# Editing a minibinder against an archaeal Roadblock/LAMTOR2 domain protein

The binder covers a leucine-rich stretch of helix, bordered by charged side chains and by loops bearing asparagine and arginine. This surface belongs to an archaeal Roadblock/LAMTOR2 domain-containing protein. The binder, a 90-residue helical miniprotein, meets it mainly through helices 1 and 2.

Target sequence: MVEADKIKELASSLIRGARGNIEVVVIASEDGLPLATEILGKPVDTDAMAAVGAAISGATGSLIAMFESETGKEVVQPRMIDTVLPDGRHLIVKPVGNVLICTLTSERPNLGLIFLLLEDLDRTKE

Starting binder: MSDREMLARAYISMKLDSAGSLRRIKRGDFDDDELKILATFFDEIISYLKKKYKNDPEMMKLVKIIEKDMKEEIKKLKKAYKKKLKKKKS

All structures and binding outcomes here are computed predictions, not measurements. Each mutant is made from and compared with the reference, the best design so far, which is initially the starting binder.

## 1. Glu44Leu

Glu44Leu, in binder helix 2, is predicted to be very harmful. Glu44 lies against target Arg19 and hydrogen-bonds to target Asn21 and Asn110. The mutant has no reliable bound position, plausibly because a leucine side chain cannot form those bonds.

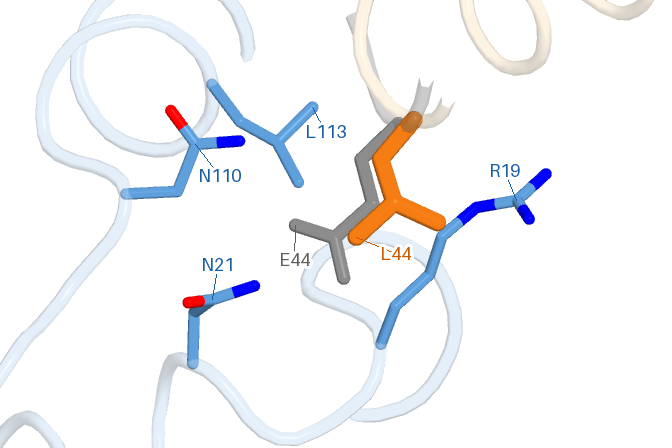
Glu44Leu overlaid on the reference pose, with the old side chain gray, the new one orange and target Arg19, Asn21, Asn110 and Leu113 blue. Only one of the repeated predictions is pictured each time, with dashes for its possible hydrogen bonds; the description keeps to bonds found in a majority of the models.

## 2. Phe41Met and Glu44Ala

Together, Phe41Met and Glu44Ala are predicted to impair binding severely. Phe41, also in helix 2, normally covers target Pro109 and Asn110. Its ring and the polar end of binder Glu44 disappear at once, and either loss could explain why the mutant cannot be placed with confidence.

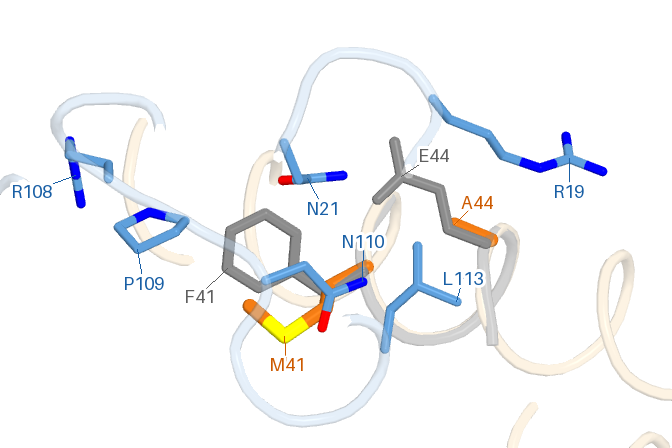
Phe41Met and Glu44Ala overlaid on the reference pose, near target Asn21, Pro109 and Asn110.

## 3. Ala10Phe and Lys52Ser

The pair Ala10Phe and Lys52Ser is predicted to be highly harmful. In the reference, Ala10 of helix 1 rests on target Leu116, while Lys52 of helix 2 forms a salt bridge with target Asp120. No convincing complex emerges, perhaps through crowding by the new ring, loss of the charge pair, or both.

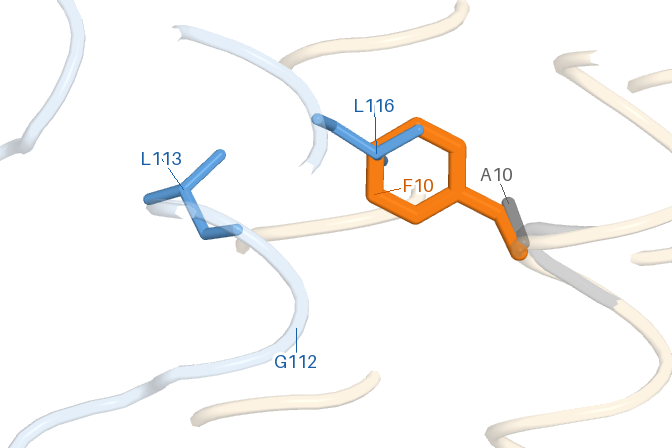
Ala10Phe superimposed on the reference pose, with target Gly112, Leu113 and Leu116.

## 4. Glu34Asp and Glu44Gln

Glu34Asp with Glu44Gln, both in helix 2, is predicted to improve binding, and this mutant becomes the reference. The shorter Asp34 keeps the salt bridge to target Arg108. Gln44 retains the hydrogen bonds to target Asn21 and Asn110 but no longer lies against target Arg19. A neutral amide that both donates and accepts hydrogen bonds may suit the asparagines better, although neither edit can be credited alone.

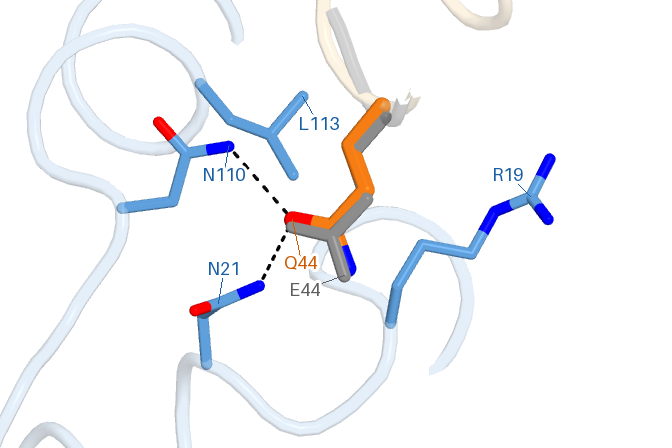
Glu44Gln among target Arg19, Asn21, Asn110 and Leu113.

## 5. Ile45His and Leu49Tyr

Combining Ile45His and Leu49Tyr in helix 2 is predicted to impair binding greatly. Ile45 nestles against target Asn110, Gly112 and Leu113, whereas Leu49 only grazes target Leu116. The mutant finds no dependable pose. A polar ring may fit poorly in place of isoleucine, and the larger tyrosine may add crowding.

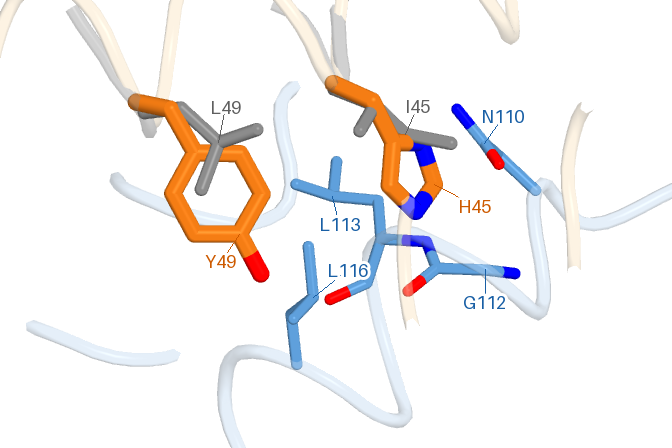
Ile45His and Leu49Tyr overlaid on the reference pose, beside target Asn110, Gly112, Leu113 and Leu116.

## 6. Tyr48His

Tyr48His is predicted to be harmless but brings no gain, so the reference stands. From helix 2, Tyr48 covers target Leu113, Leu116 and Leu117 and hydrogen-bonds to target Asp120. Histidine keeps only the Leu113 and Leu116 contacts, while binder Gln44 settles against target Arg19. The tyrosine's hydrogen bond therefore seems dispensable.

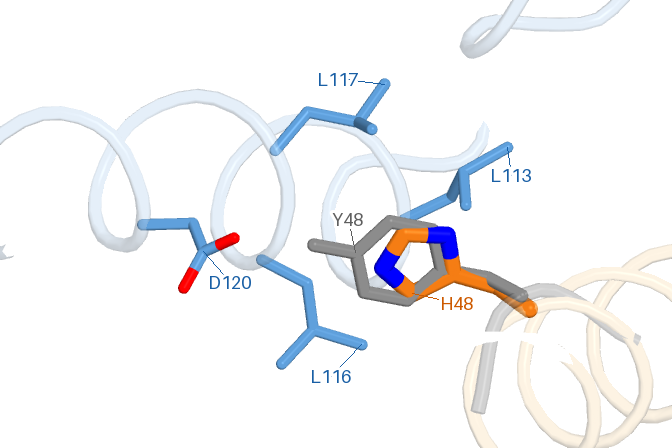
Tyr48His facing target Leu113, Leu116, Leu117 and Asp120.

## 7. Ile37Val

Predicted binding is about the same with Ile37Val, which is not carried forward. Both side chains reach from helix 2 to rest against target Arg108, suggesting that isoleucine's extra carbon adds little.

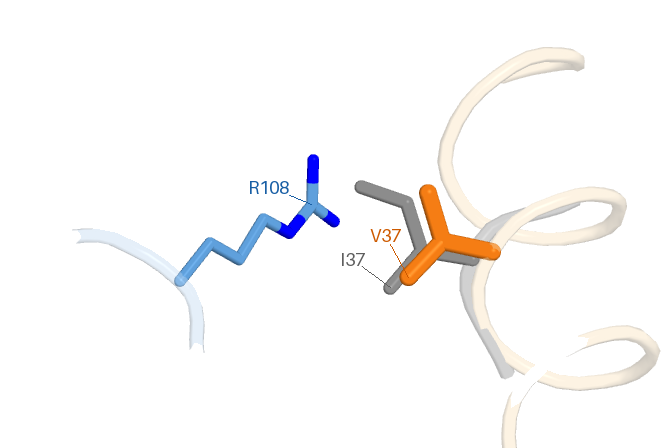
Ile37Val next to target Arg108.

## 8. Met6Tyr

Met6Tyr, in helix 1, is predicted to be helpful and joins the reference. Met6 touches target Asp120 and Arg123. Tyrosine keeps those contacts, adds packing against target Leu116 and hydrogen-bonds to that residue's backbone. This fuller fit probably outweighs the accompanying loss of the hydrogen bond between binder Tyr48 and target Asp120.

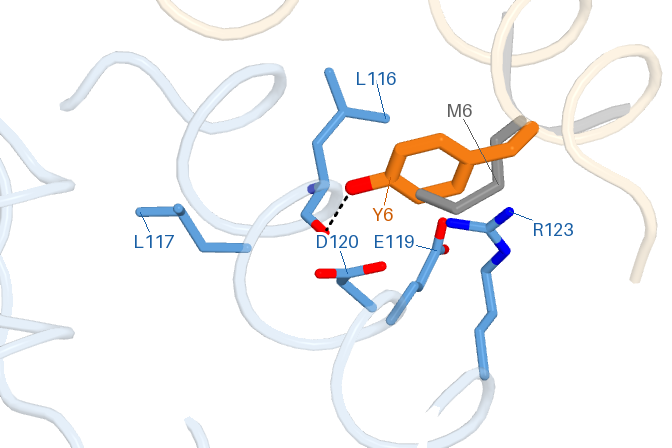
Met6Tyr alongside target Leu116, Asp120 and Arg123.

## 9. Tyr6Phe and Phe41Ser

Tyr6Phe plus Phe41Ser is predicted to be very harmful. Phe6 preserves the packing but lacks the hydroxyl that bonds to the backbone of target Leu116. Ser41 keeps a backbone hydrogen bond and contact with target Asn110 but loses target Pro109. The salt bridge from binder Arg9 to target Glu119 also goes, although binder Tyr48 regains its bond to target Asp120. Either edit could account for the decline.

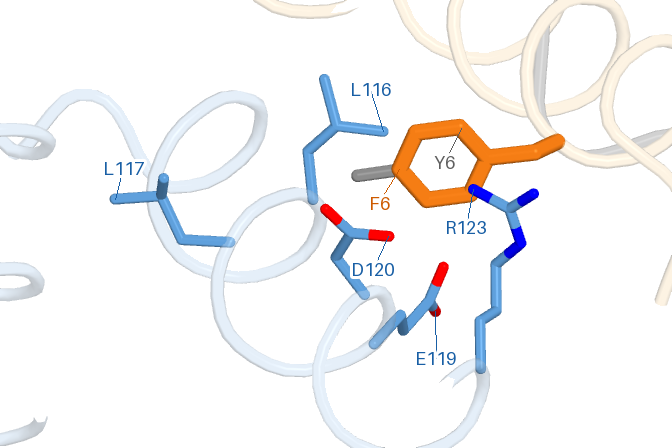
Tyr6Phe with target Leu116, Glu119, Asp120 and Arg123.

## 10. Ser47Asp and Leu85Lys

Ser47Asp and Leu85Lys are predicted to be harmless together, and neither is adopted. Ser47 in helix 2 hydrogen-bonds to target Arg19, which the aspartate only brushes in this model. Binder position 85, in helix 3, makes no lasting target contact as either residue.

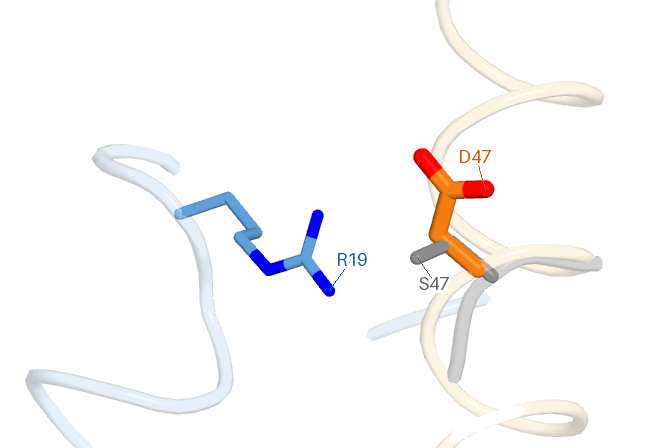
Ser47Asp near target Arg19.

## 11. Asp33Leu and Lys51Asn

With Asp33Leu and Lys51Asn, predicted binding hardly moves and the reference stays. Neither helix 2 position engages the target consistently before or after, which likely explains the tolerance.

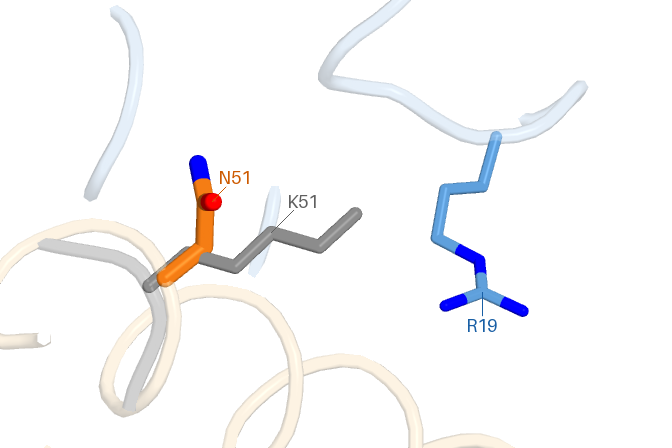
Lys51Asn shown with target Arg19.

## 12. Arg9Tyr and Tyr48Leu

Arg9Tyr paired with Tyr48Leu is predicted to impair binding. In helix 1, position 9 trades its salt bridge with target Glu119 for packing against target Phe115 and Leu116. Leu48 still reaches the leucines that Tyr48 covers. Elsewhere, binder Ile45 gains contact with target Leu116, and binder Ser47 loses its bond to target Arg19. The added nonpolar contact may not repay the lost polar interactions, but the edits' effects cannot be separated.

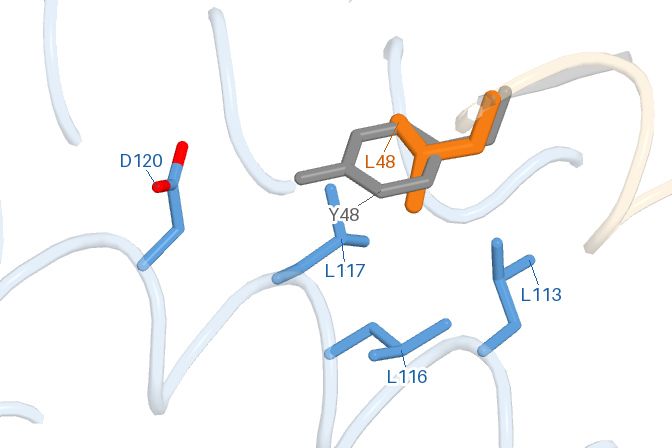
Tyr48Leu opposite target Leu113, Leu116, Leu117 and Asp120.

## 13. Ala10Glu and Phe41Met

The mutant carrying Ala10Glu and Phe41Met is predicted to have badly impaired binding, with no trustworthy bound arrangement. Glutamate would bring bulk and charge to where alanine meets target Leu116, and methionine would replace the flat ring over target Pro109 with a flexible chain. Both are plausible causes.

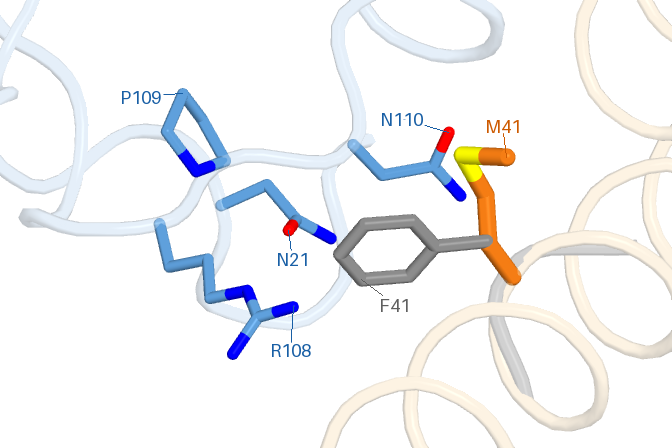
Phe41Met superimposed on the reference pose, near target Asn21, Arg108, Pro109 and Asn110.

## 14. Ser2Asp and Ala10Met

Ser2Asp together with Ala10Met is predicted to be strongly harmful. In the binder's opening loop, Asp2 turns a glancing contact with target Arg123 into a backbone hydrogen bond. Met10 reaches target Gly112 as well as Leu116, and binder Tyr48 and Leu49 also gain contacts. These gains do not explain the result, though every mutant that enlarges Ala10 fares poorly, hinting at limited room.

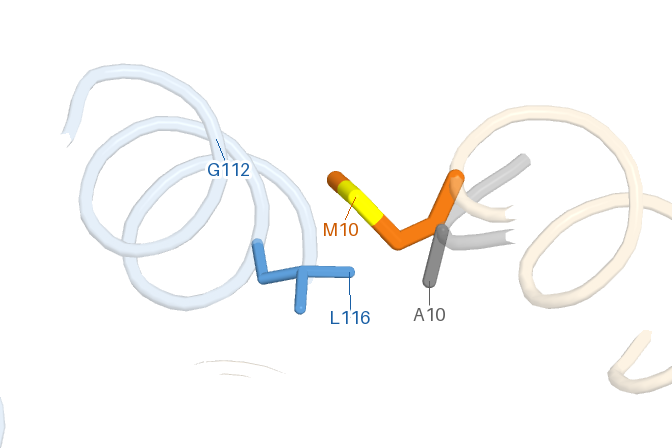
Ala10Met against target Gly112 and Leu116.

## 15. Ile45Gln

On its own, Ile45Gln is predicted to impair binding severely. The reference isoleucine sits on target Gly112 and Leu113, and with glutamine the binder's placement becomes uncertain. Glycine's lack of a side chain lets a neighbouring helix approach closely, probably creating a spot that suits a hydrophobic residue better than glutamine or the earlier histidine.

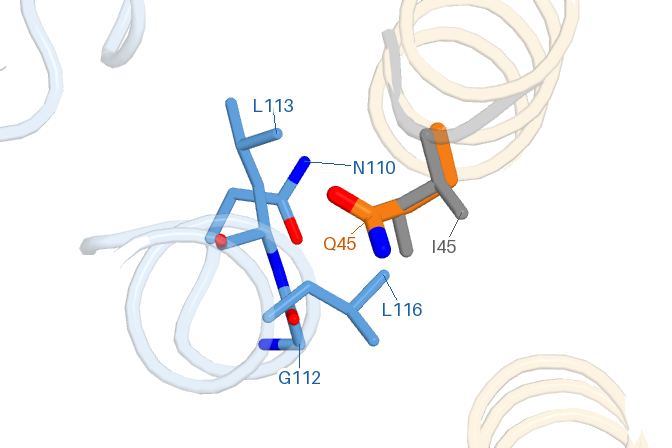
Ile45Gln overlaid on the reference pose, with target Asn110, Gly112, Leu113 and Leu116.

## 16. Ser47Asp

Ser47Asp alone is predicted to be harmless, leaving the reference in place. Here the aspartate replaces serine's hydrogen bond to target Arg19 with a salt bridge. Mutant 10 fares similarly without that bridge, so the pairing seems to contribute little, perhaps because water competes for it.

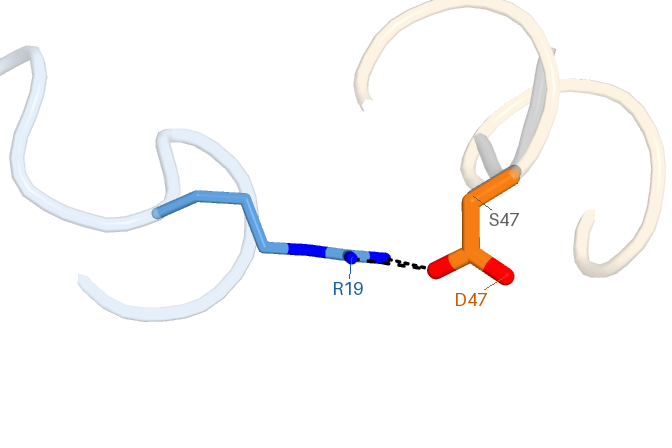
Ser47Asp beside target Arg19.

## 17. Asp34Glu and Gln44Met

Asp34Glu combined with Gln44Met is predicted to be very harmful. Position 34 loses its salt bridge to target Arg108, and Met44 merely skims target Asn21, Asn110 and Leu113, without glutamine's hydrogen bonds. Binder Ile37 and Ser47 lose their target contacts too. Since Glu34 forms the bridge in the starting binder and nonpolar Leu44 alone fares badly, methionine is the likelier cause.

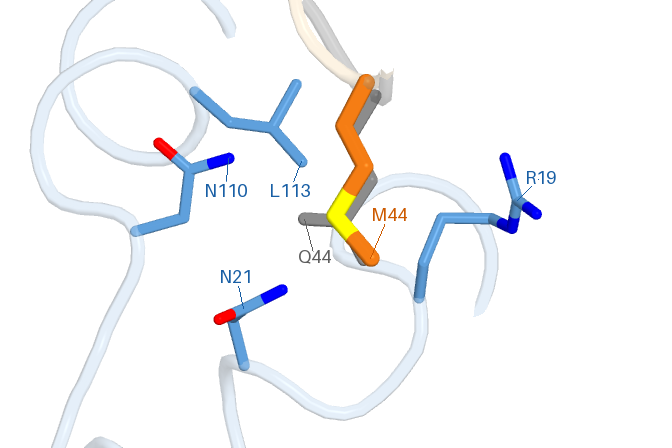
Gln44Met amid target Arg19, Asn21, Asn110 and Leu113.

## The resulting design

The best design is mutant 8, which carries Met6Tyr, Glu34Asp and Glu44Gln. Together these edits are predicted to improve binding greatly over the starting binder.

Final sequence: MSDREYLARAYISMKLDSAGSLRRIKRGDFDDDDLKILATFFDQIISYLKKKYKNDPEMMKLVKIIEKDMKEEIKKLKKAYKKKLKKKKS

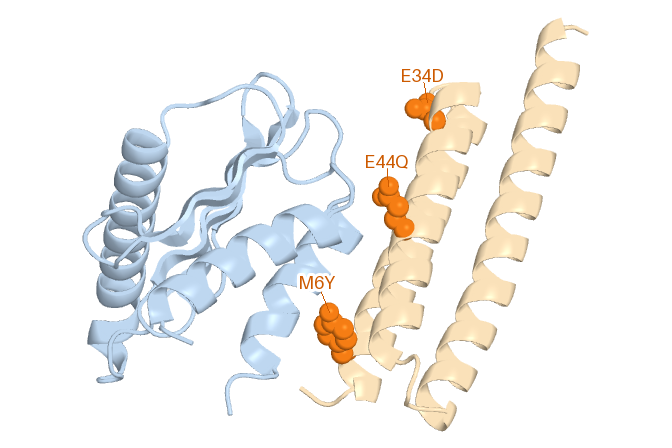
The final complex, with the target pale blue, the binder pale orange and the Met6Tyr, Glu34Asp and Glu44Gln side chains as orange spheres.

## What this target wants from a binder

The predictions favor a closely fitted hydrophobic centre. On the binder, that means an aliphatic Ile45 against target Gly112 and Leu113 and, judging from paired edits only, a small Ala10 against target Leu116 and an aromatic Phe41 over target Pro109. Either tyrosine or histidine at binder position 48 can cover the target's leucine patch.

Around this centre, they favor specific polar partners. Tyrosine at binder position 6 combines packing with a hydrogen bond to the backbone of target Leu116. Binder position 44 calls for a side chain such as glutamine that can hydrogen-bond to target Asn21 and Asn110. The best design also keeps salt bridges from binder Asp3, Arg9, Asp34 and Lys52 to target Arg123, Glu119, Arg108 and Asp120, respectively, though none is tested in isolation. Binder positions 33, 37, 47, 51 and 85 tolerate the substitutions tried.

The predictions argue against polar residues at binder position 45, nonpolar ones at 44 and, less certainly, enlarging 10 or removing the ring at 41. Extra contacts alone do not ensure better predicted binding.